Client: One glutamate on a strand of my target, a PEP-CTERM sorting domain-containing protein, draws backbone hydrogen bonds from my nanobody's CDR2 loop.

The target: MKTLRTMTTAALLACAALGAHAAPLIYSSSQFAADAVAVAGTVADVDSKTSPPDAAPLVSSAVATSGGNFASALGFAGGGLLVAQSEASSGGQATSAVGTASFEGLFSLDRAGHLKFFIDLIDEDFTDAGQFSDASLFFTLTFEGTTYANLLLTGADDPFSLQINLPGAGTGMFSLLLASEASALNGNAANFAQAQFVVTVPEPGTIALLLGAGLVGWVTRRRRGERALTTA

The starting nanobody: QVQLQESGGGLVQPGGSLRLSCAASGSINIGQENGWYRQPPGKQREWVATIGFLGMTVYADSVKGRFAISRDNAKNTVYLQMNDLKPEDTAVYYCNAIELPIESWGQGTQVTVSS

Computed backbone of the complex, before any changes:
Amino acid sequence: MKTLRTMTTAALLACAALGAHAAPLIYSSSQFAADAVAVAGTVADVDSKTSPPDAAPLVSSAVATSGGNFASALGFAGGGLLVAQSEASSGGQATSAVGTASFEGLFSLDRAGHLKFFIDLIDEDFTDAGQFSDASLFFTLTFEGTTYANLLLTGADDPFSLQINLPGAGTGMFSLLLASEASALNGNAANFAQAQFVVTVPEPGTIALLLGAGLVGWVTRRRRGERALTTA
Amino acid sequence: QVQLQESGGGLVQPGGSLRLSCAASGSINIGQENGWYRQPPGKQREWVATIGFLGMTVYADSVKGRFAISRDNAKNTVYLQMNDLKPEDTAVYYCNAIELPIESWGQGTQVTVSS
Repeated sequence: MKTLRTMTTAALLACAALGAHAAPLIYSSSQFAADAVAVAGTVADVDSKTSPPDAAPLVSSAVATSGGNFASALGFAGGGLLVAQSEASSGGQATSAVGTASFEGLFSLDRAGHLKFFIDLIDEDFTDAGQFSDASLFFTLTFEGTTYANLLLTGADDPFSLQINLPGAGTGMFSLLLASEASALNGNAANFAQAQFVVTVPEPGTIALLLGAGLVGWVTRRRRGERALTTA
Repeated sequence: QVQLQESGGGLVQPGGSLRLSCAASGSINIGQENGWYRQPPGKQREWVATIGFLGMTVYADSVKGRFAISRDNAKNTVYLQMNDLKPEDTAVYYCNAIELPIESWGQGTQVTVSS
């Protein structure tokens, strides 16, 4: 009685502190990918990972060196964070790098509602005149076969937010692809890109109750299991 | 100039199978998001299936368990395997590609399910 009352009060206060009208979107299935390609003259390196089968967060990296030419690329993909990097340094031969990081998630709605997307995008270029670097974030949302977003975002769009209203129950697909590229001939180019993202839905009282039940279970198990479930 | 081309349509008996192909040519890549849609006689076009950037798939309820969308990036081709076909599946079938920032569509292939 006293333990349950104490847990329920703490759970309700935690839900209020988290903003009782919004909760993270829960995906029924999700995938990540990270890719890296580096080319320095005729020398190339590549790396590619997907989750599954690899465990997120993913890191893919590639490095190519040939004489005075150097290329490096990186992709990182994990919960709510995509990073892509590219660097090309040419001392006479064509040199290029591409890093990518991707997320794709399936979700369901049981009725009409809305999604709110929040994306913080970093896009920093360190590139000599006459050389090339760029970053782009591709953002797609489809729901029951209708395209609700098909956007190319850059650093000029930061900070990005969007509300998308969905007309009913159904299944949707949300995808992000962050790409960073650099290329050079007799010069240097580099790009650093990052997308940190959150998608929220209106929170029904059911989520608050489930969080409260989980907290009750955690406190109850901690009191009972502190003697039996010692983990470091 | 046609950049997406469907093929594999035809006449089939109820319960039969067909595999549709959607081949991309020129500078179009099918590796982003792809979909299949159909337009039954006298009706509006309706969604059938979607395959996403990373290969996740979603189906309309009317085709779940009978149809399968797939993609072969090396061949620049999207497929729709249609099994256990019913007269209600009779339609012109269209594929699309979502290539940011645009969508591209094929011209369609006729599927007729009739005894």

Consultant: That is the target's Glu104, numbering sequentially along each chain rather than by an antibody scheme. The nanobody's CDR3 lies against another patch, around target Phe138 and Asn150. Every structure and effect here is predicted, and none is measured.

Client: All substitutions are in the nanobody, each mutant built on the running best. Phe53 rests against target Ser175 and Leu177, with a backbone hydrogen bond to Glu104. Quick sanity check on Phe53→Ile: gain, loss, or wash?

Consultant: A predicted gain, and this becomes the running best. Ile53 keeps the hydrogen bond and the Ser175 contact, and packs against target Glu104 instead of Leu177. A compact, branched side chain may fit more closely beside that strand.

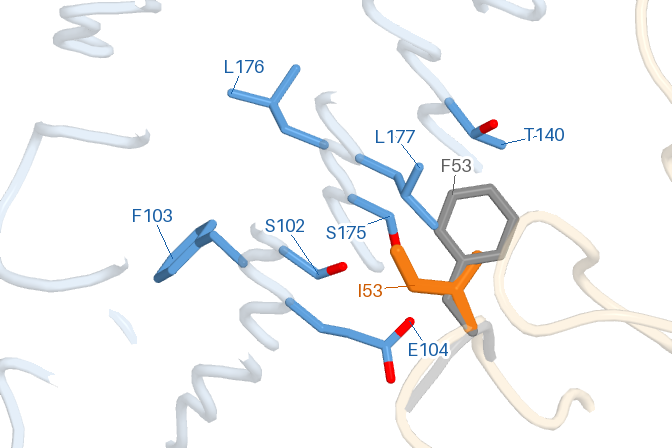
Phe53→Ile, with the old side chain gray, the new one orange, and target residues including Glu104, Ser175 and Leu177 blue. Here and below, any dashes link polar atoms that lie close in one sampled model; the text counts only contacts that most of the models share.

Client: Met56 touches target Ser29, Ser30, Gln31, Glu104 and Leu106. I need a binder at least as good as the running best. Does Met56→Leu clear that bar?

Consultant: Yes, it is predicted to match it, though Met56 stays. Leucine keeps those contacts and the backbone bond to Glu104, adding target Gly105, while the nanobody's Val58 loses target Leu106. Either hydrophobic side chain seems to serve.

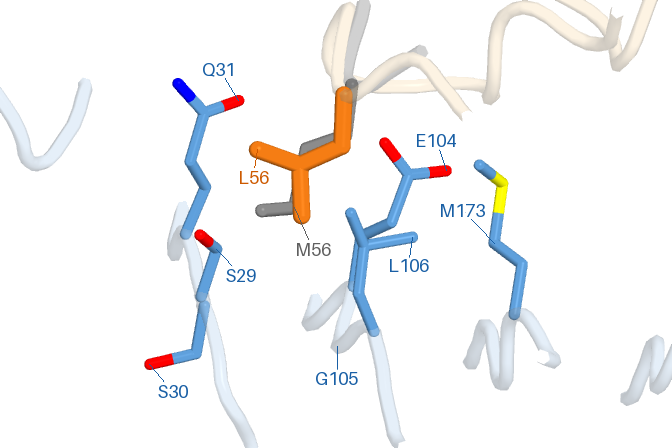
Met56→Leu beside target Ser29, Gln31, Glu104 and Leu106.

Client: Ile53 sits against target Glu104 and Ser175. Does the Ile53→Arg mutant outperform the running best at binding?

Consultant: No, they are expected to perform alike, so Ile53 remains. Arginine retains the backbone bond and leans on target Leu177, with no salt bridge to Glu104, which may be why its charge brings no benefit.

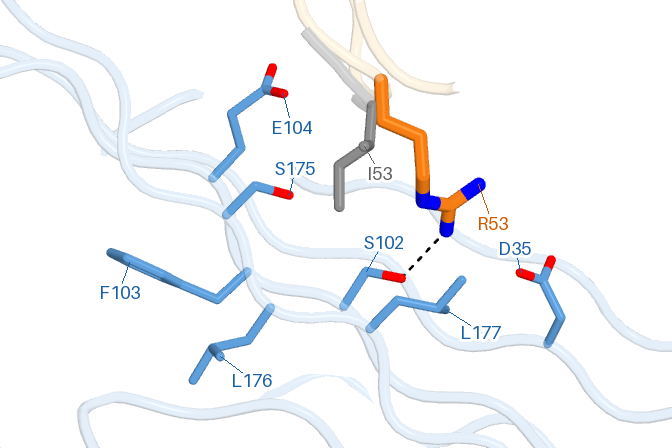
Ile53→Arg near target Glu104, Ser175 and Leu177.

Client: Leu54 nestles among target Gln31, Phe32, Ala33, Ser102, Phe103 and Glu104. Should Leu54→Met be considered a gain-of-binding mutant?

Consultant: No, it loses predicted binding, and Leu54 stays. Methionine touches the same residues and keeps the backbone bond to Glu104, so the contacts don't explain the loss. Possibly its more flexible chain costs more to hold still.

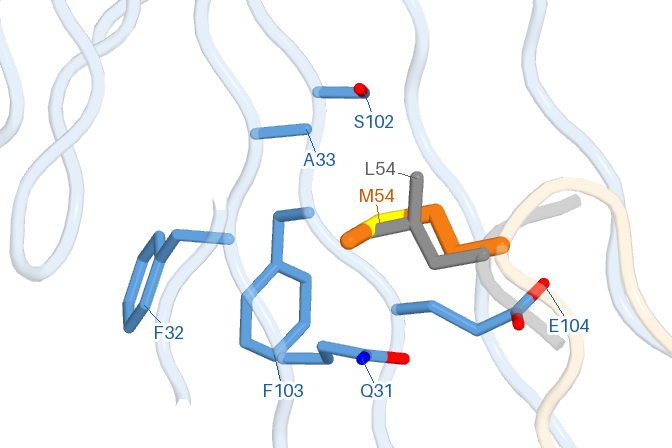
Leu54→Met among target Gln31, Phe32, Ala33 and Phe103.

Client: Leu100 lies on target Phe138, Asn150, Leu151 and Leu152, and the nanobody's Glu103 hydrogen-bonds to target Thr147. Leu100→Ile/Glu103→Thr: keep or toss, binding-wise?

Consultant: Either. Computed binding is about the same, and the running best stands. Ile100 covers the same patch, while Thr103 loses the hydrogen bond and only grazes target Asn150. That bond may be worth little, unless the substitutions offset each other.

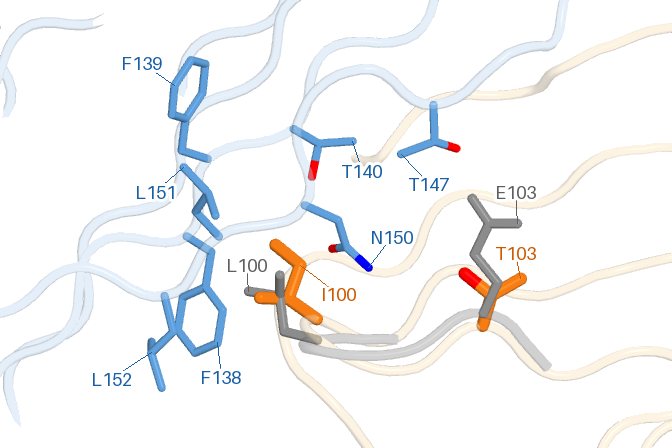
Leu100→Ile/Glu103→Thr with target Phe138, Thr147 and Asn150.

Client: Leu100→Gly removes the side chain from that same patch. If this mutant were made, would it lose grip on the target?

Consultant: No, its modelled grip stays about the same, and Leu100 is retained. The packing disappears, as does Glu103's bond to target Thr147, but Gly100 makes a backbone hydrogen bond to target Asn150 that may compensate.

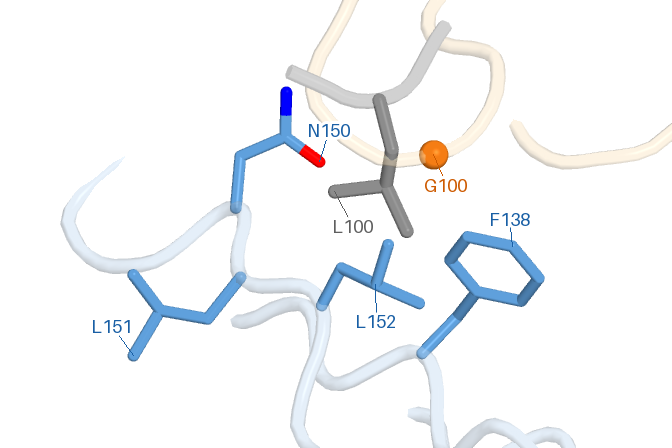
Leu100→Gly beside target Phe138, Asn150, Leu151 and Leu152.

Client: Gly31 has no lasting contact with the target, and Gly52 just brushes target Glu104 and Met173. Quick check on Gly31→Ala/Gly52→Trp: gain, loss, or wash?

Consultant: A large predicted loss, so both glycines stay. No reliable bound arrangement emerges. Tryptophan plausibly crowds CDR2 away from Glu104, but its effect can't be separated from the alanine's.

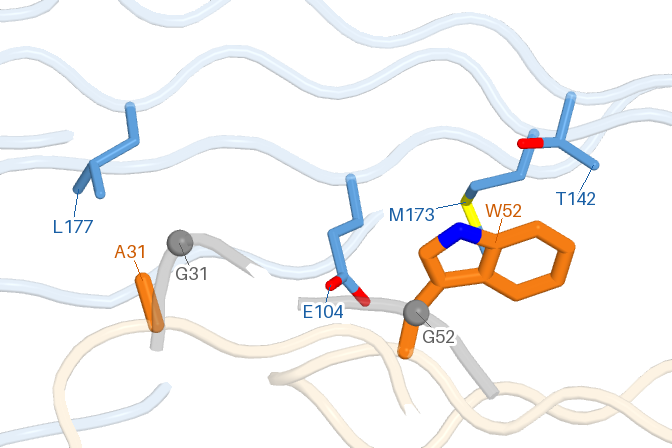
Gly31→Ala/Gly52→Trp with target Glu104, Thr142, Met173 and Leu177.

Client: Glu99 only grazes target Asn150, while Leu100 covers target Phe138 and Asn150 through Leu152. Is Glu99→Thr/Leu100→Pro at least as good as the running best?

Consultant: Yes, it is predicted to surpass it, and both substitutions carry forward. Thr99 still only grazes Asn150. Pro100 packs against Phe138, Asn150 and Leu151, and the nanobody's Pro101 takes over Leu152. The gain comes even though the nanobody's Glu103 loses its bond to target Thr147 and its Glu33 nears the like-charged target Glu104. Consecutive prolines may stiffen CDR3 in a useful shape, though neither substitution can be credited alone.

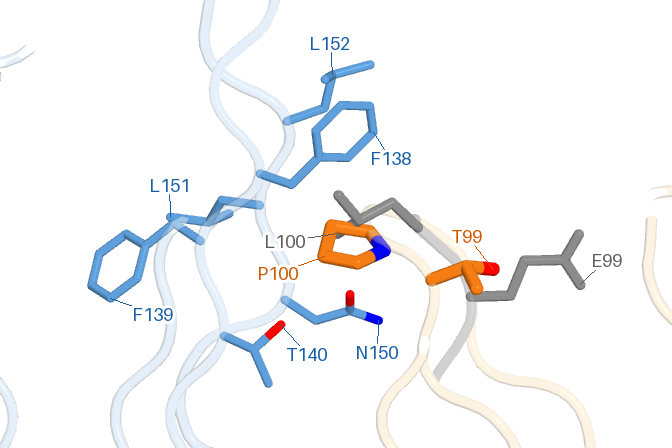
Glu99→Thr/Leu100→Pro against target Phe138, Asn150, Leu151 and Leu152.

Client: So Pro100 now meets target Phe138, Asn150 and Leu151. Does Pro100→Asp outperform the running best?

Consultant: No, it is predicted to underperform, and Pro100 stays. Asp100 makes a backbone bond to target Asn150 and touches Leu151 and Leu152, but leaves Phe138. The nanobody's Pro101 loses its own backbone bond to Asn150 and its Leu152 contact, and Ile53 shifts its packing from target Glu104 to Leu177. A charge probably sits poorly on this largely hydrophobic patch.

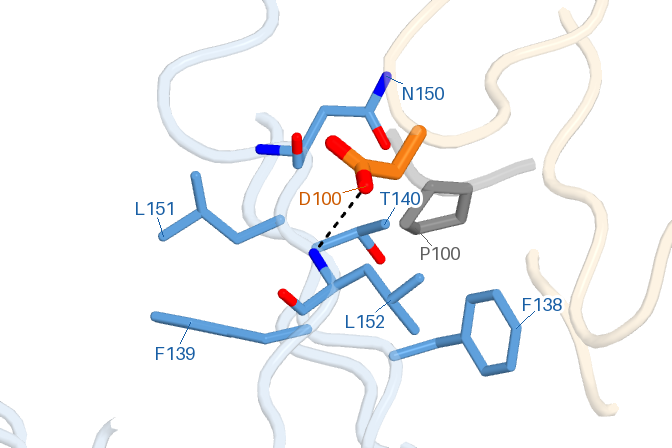
Pro100→Asp near target Phe138, Asn150 and Leu151.

Client: Ile30 touches target Leu177, and Pro100 is still on the Phe138 patch. Should Ile30→Val/Pro100→Tyr be considered a gain-of-binding mutant?

Consultant: No, the predicted effect is neutral, so neither is adopted. Val30 still reaches Leu177, and Tyr100 covers target Phe138, Leu151 and Leu152. Pro101 and Ile53 change as they do with aspartate, while Glu103 regains its bond to target Thr147. That bond and the aromatic packing may balance the losses.

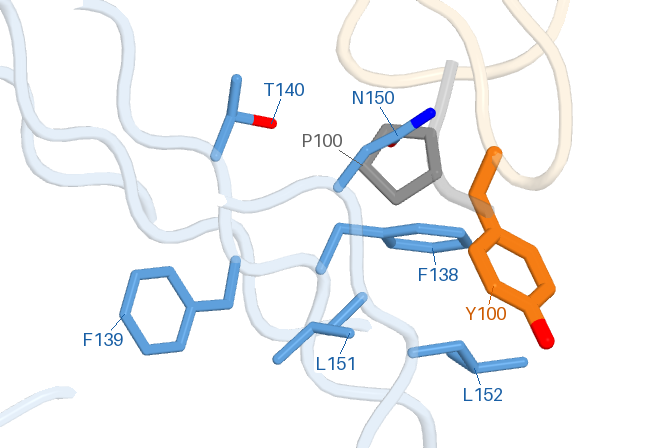
Pro100→Tyr beside target Phe138, Leu151 and Leu152.

Client: Gly31 now skims target Leu177, and Leu54 spans the target's Gln31 and Glu104 strands. Gly31→Glu/Leu54→Glu: keep or toss?

Consultant: Toss; predicted binding worsens greatly, and the nanobody can't be placed with confidence. Swapping a well-packed leucine for a negative charge beside target Glu104 is a likely cause, although Glu31 may contribute.

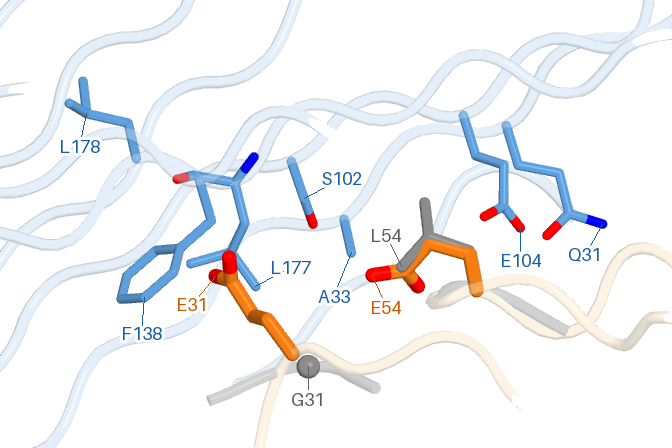
Gly31→Glu/Leu54→Glu laid onto the earlier design's pose, near target Gln31, Glu104 and Leu177.

Client: Ile102 makes only glancing contact with target Asn150. Would an Ile102→Met mutant lose grip?

Consultant: No, its expected grip stays the same, and Ile102 is kept. Met102 adds a backbone hydrogen bond to Asn150 without evident benefit, perhaps because it merely replaces one to water.

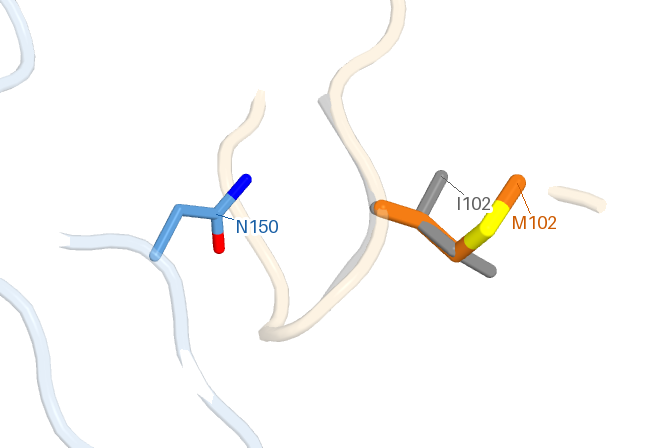
Ile102→Met beside target Asn150.

Client: Ile51 scarcely reaches target Met173. Quick sanity check on Ile51→Pro: gain, loss, or wash?

Consultant: A large computed loss, with no dependable complex, so Ile51 stays. Proline lacks an amide hydrogen and restricts the backbone, so it probably distorts the strand leading into CDR2.

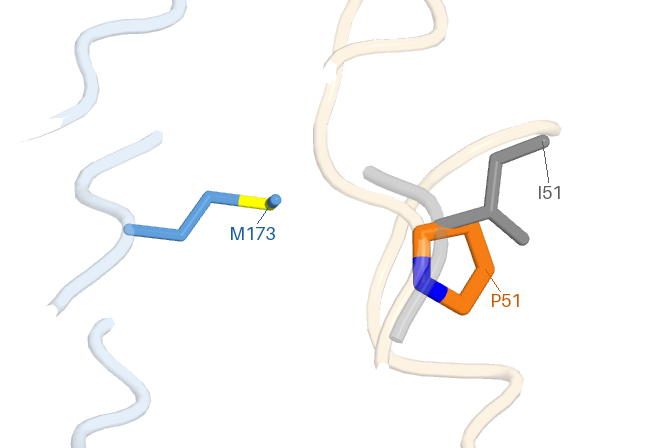
Ile51→Pro laid onto the earlier design's pose, next to target Met173.

Client: Met56 lies across target Ser29 through Gln31, Glu104 and Leu106, and Pro100 against target Phe138, Asn150 and Leu151. Does Met56→Glu/Pro100→Leu clear the bar of the running best?

Consultant: No, it is predicted to fall far short and is dropped. There is no trustworthy structure to read contacts from. Leucine at 100 is tolerated in earlier designs, so suspicion falls mainly on Glu56 repelling target Glu104, though this mutant doesn't isolate it.

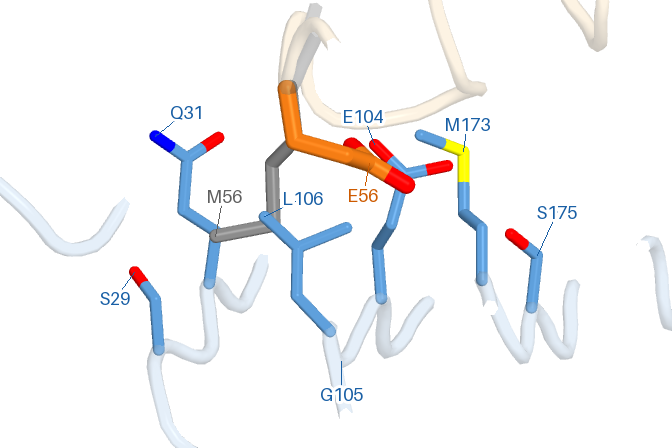
Met56→Glu laid onto the earlier design's pose, near target Ser29, Gln31, Glu104 and Leu106.

Client: Which design comes out best overall?

Consultant: The one carrying Phe53→Ile/Glu99→Thr/Leu100→Pro, predicted to bind far better than the start, with a confidently modelled interface.

Its sequence: QVQLQESGGGLVQPGGSLRLSCAASGSINIGQENGWYRQPPGKQREWVATIGILGMTVYADSVKGRFAISRDNAKNTVYLQMNDLKPEDTAVYYCNAITPPIESWGQGTQVTVSS

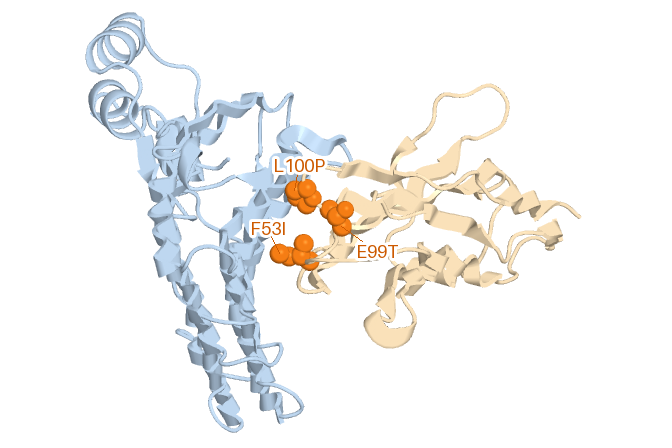
The whole final complex, target pale blue and nanobody pale orange, with the side chains of Phe53→Ile/Glu99→Thr/Leu100→Pro as orange spheres.

Client: What does this target want from a binder?

Consultant: The predictions favor backbone hydrogen bonds from nanobody positions 53 through 56 to target Glu104, surrounded by hydrophobic packing. That means isoleucine at 53, where arginine does about as well, leucine over methionine at 54, and either methionine or leucine at 56. The framework's Tyr37 and Trp47 add contacts around target Gly145.

In CDR3 they favor Thr99 together with Pro100, laying Pro100 and Pro101 over target Phe138 and Asn150 through Leu152. Position 100 tolerates several uncharged residues, but aspartate is disfavored. The predictions also argue against proline at 51 and, on evidence from paired substitutions only, against great bulk at 52 or glutamate at 54 or 56, close to the target's own Glu104.